# Nanobody design against a Streptococcus cuniculi DUF1310 family protein

This site on a DUF1310 family protein from Streptococcus cuniculi mixes hydrophobic side chains with amides, acids, bases and exposed backbone. A binder has to cover the greasy parts without leaving polar groups buried and unpaired. All structures and binding effects described here are computed, not measured.

Target sequence: MCIIGALAGCGMNKENLTKEQQDRIVDEIIQNYTISSIQFTSFTKDRNTGSYYLKFTINDDEKLQTGLVFSHIEELDDVAYNIGLSPVENFAMLERKKGDMVQEKIDIRITYLGD

Starting nanobody (VHH): QVQLQESGGGLVQAGGSLRLSCATSTHLSSLWAVAWFRQAPGKEREFVAVLRIYTDNTDYANSVKNRFTISRDNAKNTVYLQMNSLKPEDTAVYYCAARTRDGPPLIGLSAYNWGQGTQVTVSS

Computed backbone of the complex, before any changes:
């Protein structure tokens, strides 16, 4: 797929997220939110800060587009923390209510990076 | 930036109990979650318990489930960790951590504001 001399994508050192890392992000999101779908849309590194930026859309709703920012890709291997979706007002109605069961991932349509 | 102050640590015999307190500099309603982590010498900081402020949901690490209880007092802007049936392997510095509702969309340990920690030592 890499063409010698092409500027875009050729020879670039892209750190890509595994499906397992994306699955763990979904696992952490559904601890706190009830969703029907998530589409991962981009994963980029900011050259100025070195930070990673992961973007995704919830429920196929353009108003529910958001992202996560992190410093090291291996932080995704240790996500035993709560993920909060920003801005809070856009996602508040999706927050899982006290006493509700956490969803099963099989009930969620997941579109991975590269799909 | 929210500031957190832990207290209540100390030396306790195995089988004993302690209650840790985490006083926050803001109303708890401005937070998304308050959590406890711990770090034993030579080990990485590990998750212990979390209280999600909006939903009032709690979760615990398997190693402390049914022995530890996280709770809160909104009037005092304080979150507690009641630790019962303590074991020597619970010996660690315990850290309170909080995530604001309006904070950046960070992930991992960098998503939290951290307290200074309080030592818990469980003797056999």
């Amino acid at each position: 797929m890499c063409i010698i001399g092409a500027l875009a994508g050729c020879g670039m050192n892209k750190e890509n997220l595994t499906k397992e890392q994306q699955d763990r992000i979904v696992d952490e999101i559904i601890q706190n939110y009830t969703i029907s779908s998530i589409q991962f849309t981009s994963f980029t590194k900011d050259r100025n800060t070195g930070s990673y930026y992961l973007k995704f859309t919830i429920n196929d709703d353009e108003k529910l587009q958001t992202g996560l920012v992190f410093s090291h890709i291996e932080e995704l291997d240790d996500v035993a923390y709560n993920i909060g979706l920003s801005p809070v007002e856009n996602f508040a109605m999706l927050e899982r209510k006290k006493g509700d069961m956490v969803q099963e991932k099989i009930d969620i349509r997941i579109t991975y990076l590269g799909d | 930036q929210v500031q957190l102050q832990e207290s209540g640590g100390g030396l306790v015999q195995a089988g004993g109990s302690l209650r840790l307190s985490c006083a926050t500099s803001t109303h708890l309603s401005s937070l998304w979650a308050v959590a406890w982590f711990r770090q034993a010498p030579g080990k990485e900081r590990e998750f212990v318990a979390v209280l999600r402020i909006y939903t009032d949901n709690t979760d615990y690490a398997n190693s402390v489930k049914n022995r530890f209880t996280i709770s809160r007092d909104n009037a005092k802007n304080t979150v507690y960790l009641q630790m019962n049936s303590l074991k020597p392997e619970d010996t660690a510095v315990y850290y309170c951590a909080a995530r604001t509702r309006d904070g950046p969309p960070l992930i991992g340990l960098s998503a939290y504001n951290w307290g200074q920690g309080t030592q818990v030592t469980v003797s056999s």

Numbering runs sequentially along each chain, not by an antibody scheme. Substitutions are always in the binder, and each design is built on and compared with the working design, the best so far.

Initially, binder CDR3 pairs backbones with target strand residue V69 through P105 and lays I107 against target L68, F70, L76 and I83. CDR1 and CDR2 reach target N32, while framework F37 meets target Y81.

## R52F, R99K and Y112S

This variant's predicted grip is far looser than the starting design's. Binder R52 originally hydrogen-bonds to target N32 and N82, R99 to the N82 backbone, and Y112 leans on target Y81. Phenylalanine cannot supply such bonds, and lysine and serine have less reach. No reliable pose emerges, so the contributions remain unresolved.

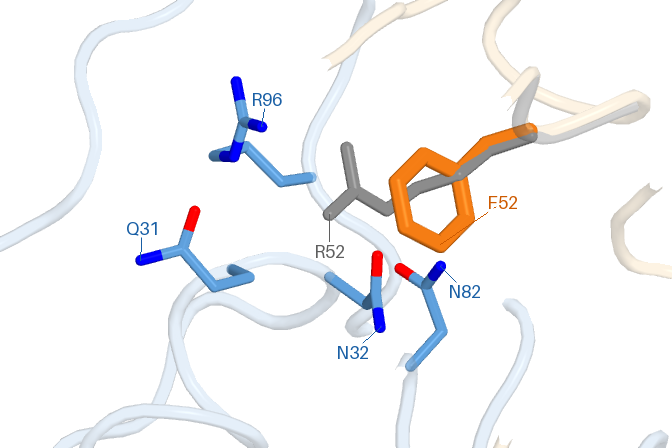
R52F overlaid on the earlier pose near target Q31, N32, N82 and R96, with the old side chain gray, the new orange and target residues blue. Dashes in these pictures mark polar contacts in a single prediction; a bond that most other predictions lack is treated as absent in the text.

## D56L and G108L

With D56L and G108L, the binder is predicted to bind less avidly. Binder D56 only grazes target K98, and G108 grazes target Y81. Losing a charge or crowding the loop could matter, but the variant's placement is uncertain.

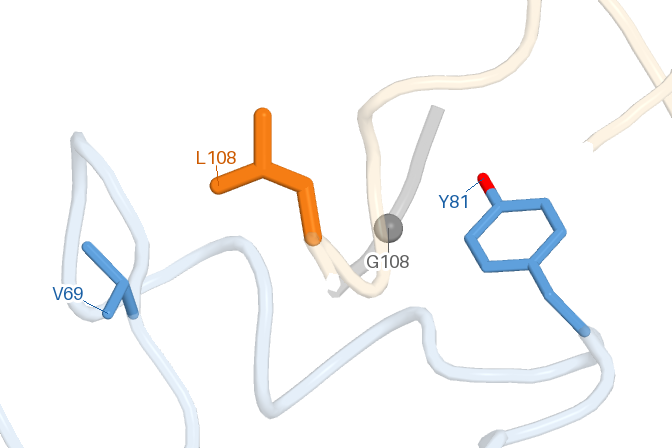
G108L overlaid on the earlier pose near target V69 and Y81.

## L109S

L109S leaves predicted binding about flat, and the working design stands. Leucine rests against target Y81, whereas serine just brushes target D78 and binder I107 gains contact with target E75. The leucine appears dispensable here.

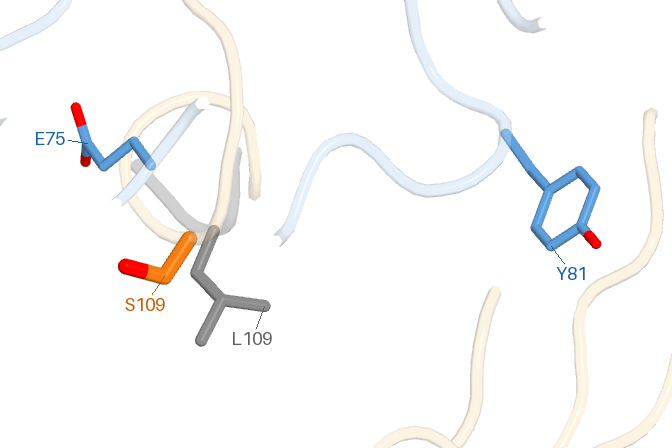
L109S with target E75 and Y81.

## Y54I and R101F

This variant's modelled grip is much looser. In the working design, binder Y54 lies against target E95, while R101 forms a salt bridge with that acid and touches target V88. Two nonpolar replacements may leave the carboxylate unpaired, though no dependable pose confirms it.

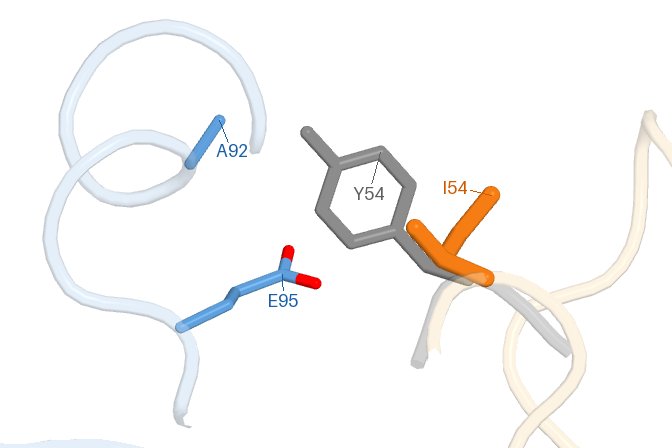
Y54I overlaid on the earlier pose near target A92 and E95.

## R99W

With R99W, the binder is expected to bind less avidly, and its pose is uncertain. In CDR3, a rigid indole probably cannot reproduce arginine's flexible reach to the backbone of target N82.

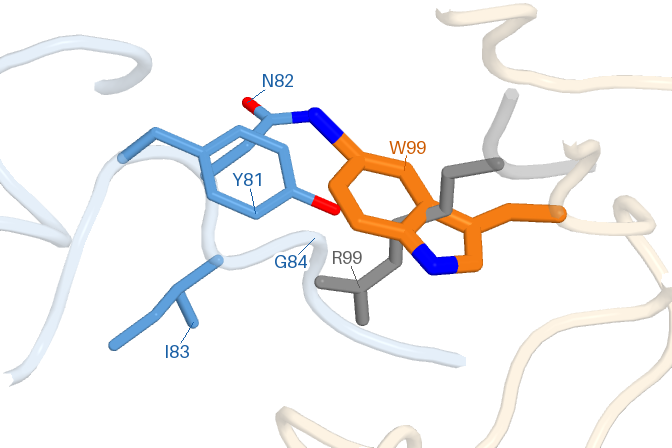
R99W with target Y81, N82, I83 and G84.

## G108Y

G108Y takes predicted binding down, with no trustworthy pose. Binder G108 sits beside the well-packed I107 and close to target Y81. Tyrosine, like leucine earlier, may need more room than this part of CDR3 offers.

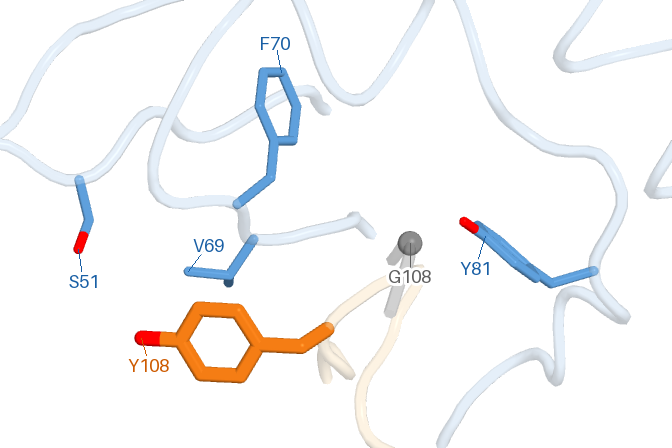
G108Y overlaid on the earlier pose near target V69, F70 and Y81.

## Y112S

The Y112S variant's computed grip is looser. Its placement is unresolved, but serine is probably too small to replace the ring that meets target Y81. Alone, it costs less than it does alongside R52F and R99K.

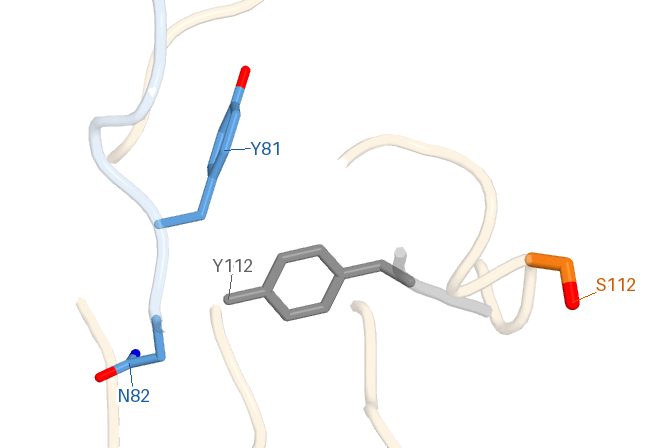
Y112S overlaid on the earlier pose near target Y81 and N82.

## Y54F, T55P and Y112F

With these substitutions, the model expects less avid binding. Binder Y54 and Y112, against target E95 and Y81 respectively, lose their hydroxyls. Proline stiffens CDR2 where T55 skims target E95, R96 and K98. Without a firm pose, none can be singled out.

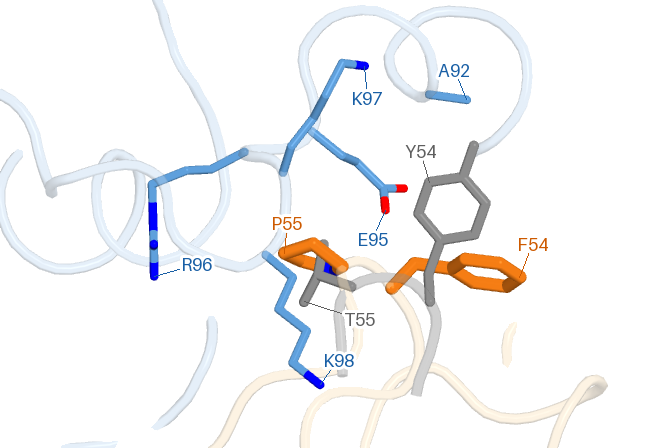
Y54F and T55P overlaid on the earlier pose near target E95, R96 and K98.

## R101S and S110G

R101S with S110G lowers predicted binding and leaves the pose in doubt. Serine cannot keep binder R101's salt bridge to target E95, while S110 has only a glancing contact with target E75 to lose. The missing charge is a plausible cause, as with R101F, but is not isolated.

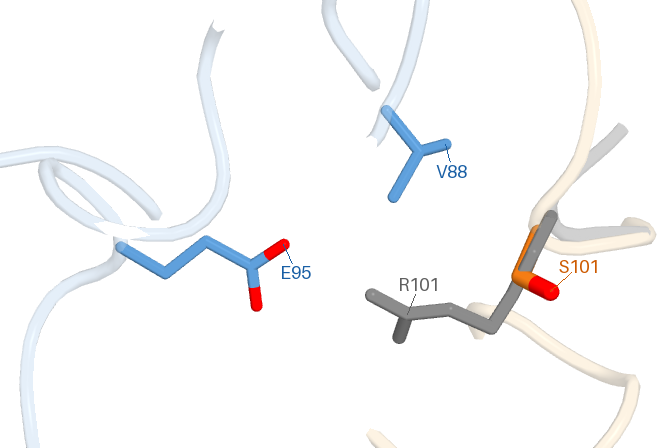
R101S overlaid on the earlier pose near target V88 and E95.

## R99D

The R99D variant's predicted grip is looser, with no settled pose. Aspartate is short and cannot donate a hydrogen bond to target N82's backbone. Together with R99W, this suggests a need for a long, flexible donor.

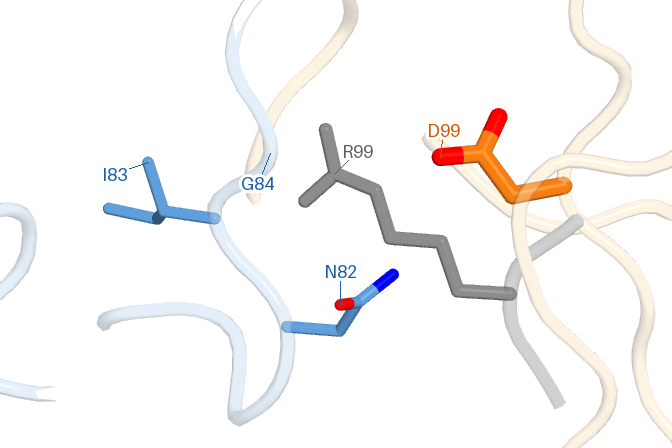
R99D with target N82, I83 and G84.

## R52E and Y54W

With R52E and Y54W, the binder is predicted to bind far less avidly. Glutamate reverses the charge facing target N32 and N82, and tryptophan adds bulk beside target E95. Either could disturb CDR2, and the pose is too uncertain to tell.

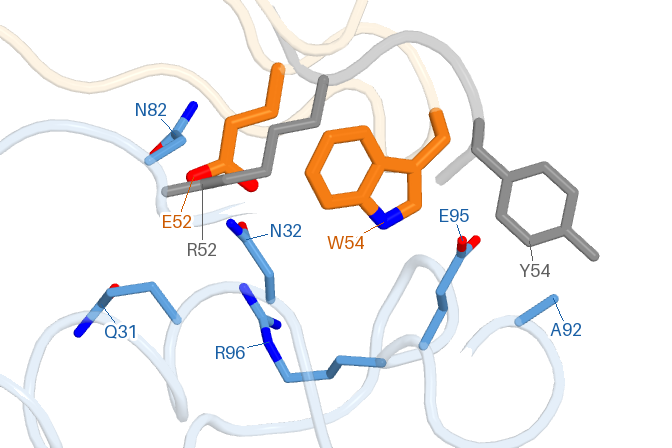
R52E and Y54W with target N32, N82, E95 and R96.

## W32F, A33V and Y54R

This trio sends predicted binding sharply up and becomes the working design. In CDR1, F32 keeps tryptophan's contacts with target N32, Y33 and G84 but releases I83, while V33 presses against target N82, which alanine hardly reaches. In CDR2, R54 turns simple packing against target E95 into a salt bridge, and R52 gains contact with target Y81. Closer fit and charge pairing may both contribute.

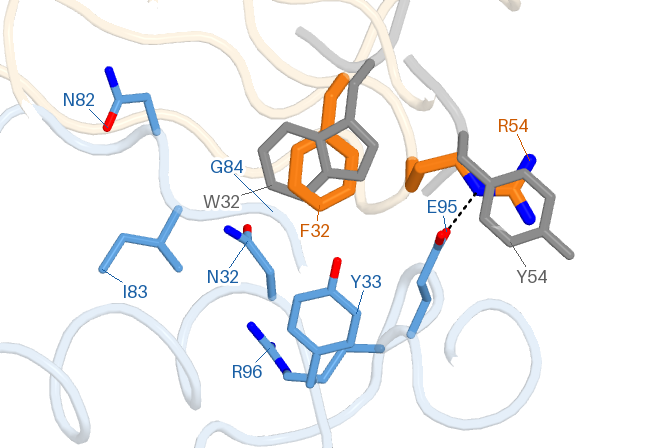
W32F and Y54R with target N32, Y33, N82, G84 and E95.

## F32Y

The F32Y variant's modelled grip is far looser. Tyrosine hydrogen-bonds to target Y33 and retains G84, but gives up phenylalanine's packing with target N32 and Y33. Binder R52 trades target Q31 and Y81 for N32, and binder V50 also leaves Y81. Accommodating the hydroxyl seems to cost more than its bond returns.

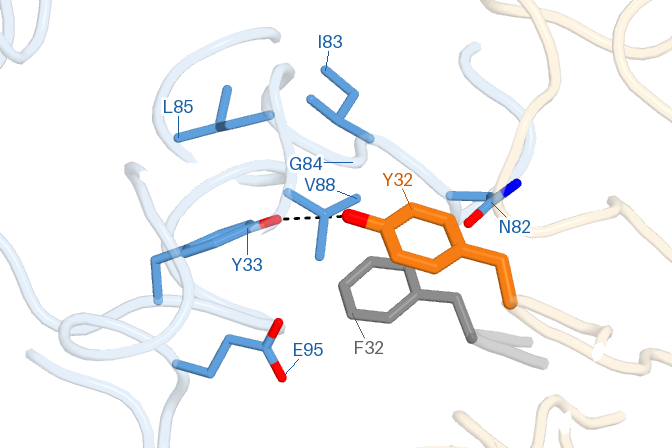
F32Y with target Y33, I83 and G84.

## G103T and Y112S

With G103T and Y112S, the binder is expected to bind much less avidly, and no reliable pose is found. In the working design, binder G103's backbone bonds to target S86, while Y112 bonds to target A80's backbone and contacts N82. Y112S is already unfavorable alone in the starting design, so threonine's share is unknown.

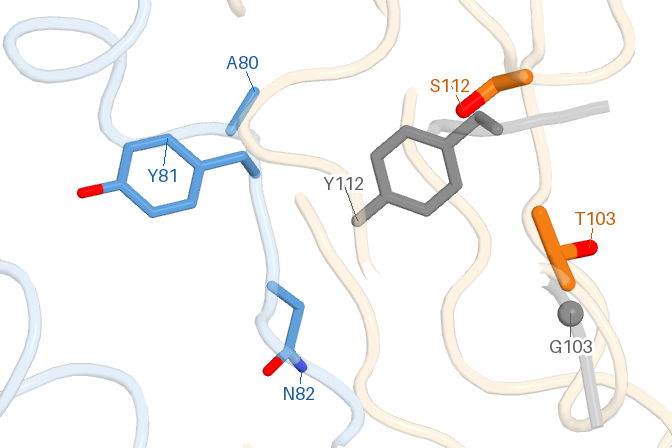
G103T and Y112S with target A80, Y81 and N82.

## V50R, R52Y and G108K

These substitutions take predicted binding far down. Binder R50 leaves valine's partner, target Y81, and takes over R52's salt bridge to target E28 and contact with Q31. Binder Y52 meets target N32, while K108 loses glycine's backbone bond to target N82 and only skims V69. The pose shifts, and new CDR2 contacts with target E95 and R96 apparently fail to compensate.

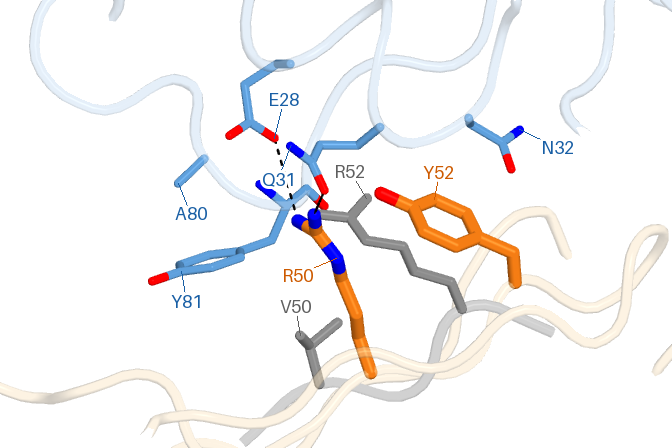
V50R and R52Y with target E28, Q31, N32 and Y81.

## F32P and R99V

This variant's computed grip is much looser, with no credible placement. Proline removes the binder ring covering target N32, Y33 and G84, and valine cannot supply R99's side-chain bond to target N82's backbone. Both losses could matter.

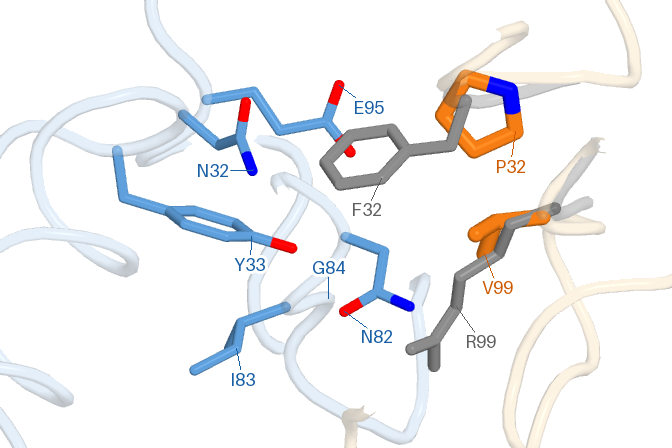
F32P and R99V overlaid on the earlier pose near target N32, Y33, N82 and G84.

## L106Y

With L106Y, the binder is predicted to bind more avidly, and this becomes the working design. Tyrosine lies against target V69 as leucine does, while binder D102 gains contact with target V88. A small CDR3 adjustment may help, but the contacts do not clearly explain the gain.

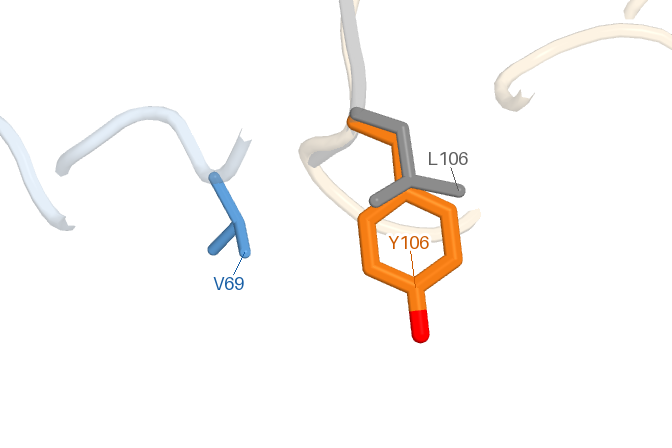
L106Y with target V69.

## Y106S and L109S

This pair raises predicted binding greatly and is carried forward. Binder S106 nearly lets go of target V69. Binder L109 only grazes target E75 and A80, whereas S109 hydrogen-bonds to target D78 through both backbone and side chain.

Binder F32, V33 and F37 gain contact with target I83, N82 and A80 respectively, although V50 leaves target Y81 and R52 loses its E28 salt bridge and Q31 packing. Since L109S is neutral in the starting design, any benefit from it probably depends on the surrounding substitutions.

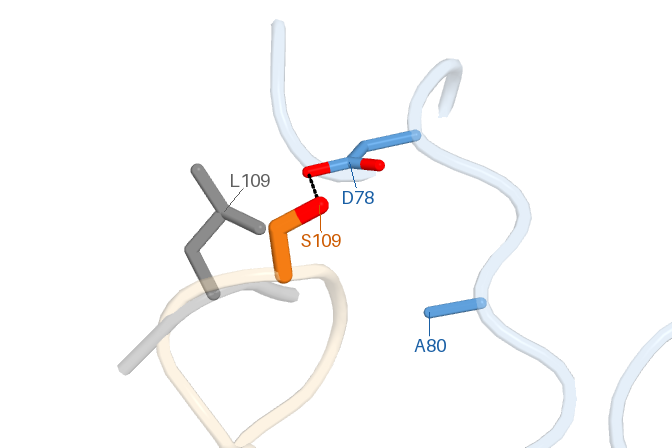
L109S with target D78 and A80.

## F32Y, R99E and P105F

This variant's predicted grip is far looser, and its pose is unresolved. It repeats the unfavorable hydroxyl at binder position 32 and replaces the donor to target N82 with an acid. It also swaps out binder P105, which nestles against target L68 and V69 and pairs backbones with V69. Phenylalanine's own effect is not isolated.

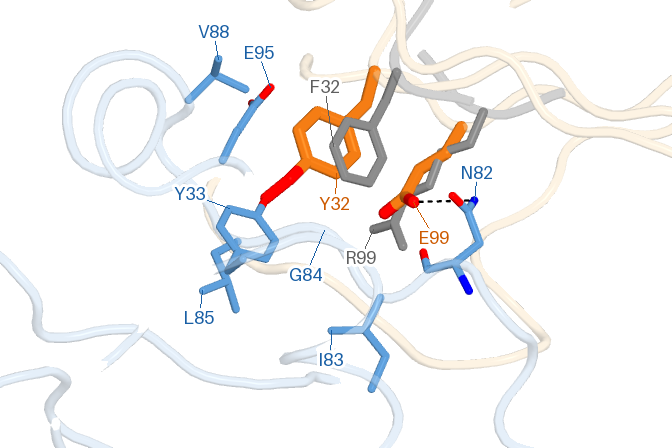
F32Y and R99E with target Y33, N82, I83 and G84.

## What the target wants

The best design carries W32F, A33V, Y54R, L106S and L109S. It is predicted to bind far better than the start, with a confidently modelled interface.

Final sequence: QVQLQESGGGLVQAGGSLRLSCATSTHLSSLFVVAWFRQAPGKEREFVAVLRIRTDNTDYANSVKNRFTISRDNAKNTVYLQMNSLKPEDTAVYYCAARTRDGPPSIGSSAYNWGQGTQVTVSS

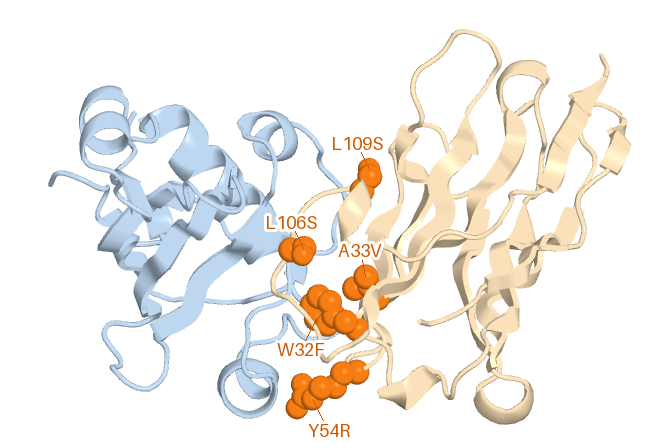
The final complex, with the target pale blue, the binder pale orange and side chains differing from the start as orange spheres.

The predictions favor a CDR3 that keeps P105 paired with target V69 and hydrophobic I107 against target L68, F70, L76 and I83, though I107 is never varied. Around target N82, they favor binder arginine at 99, glycine at 108 and tyrosine at 112. Serines at binder 109 and 110 supply hydrogen bonds to target D78 and E75. Position 106 shows no simple size preference.

In CDR1, the favored pairing is phenylalanine at 32 over target N32, Y33, I83 and G84, with valine at 33 against target N82. Elsewhere, binder R52 bonds to target Q31 and N32, despite nearby like-charged R96. Binder R54 ends up against target A92 and E95, with R101 providing the salt bridge to E95. Binder D56 and D59 pair with target K98 and R96.

The predictions most clearly disfavor a hydroxyl on the binder's ring at 32, replacing R99, bulk at 108 and serine at 112. Removing R52 or R101 also looks risky, though each is tested only in combination.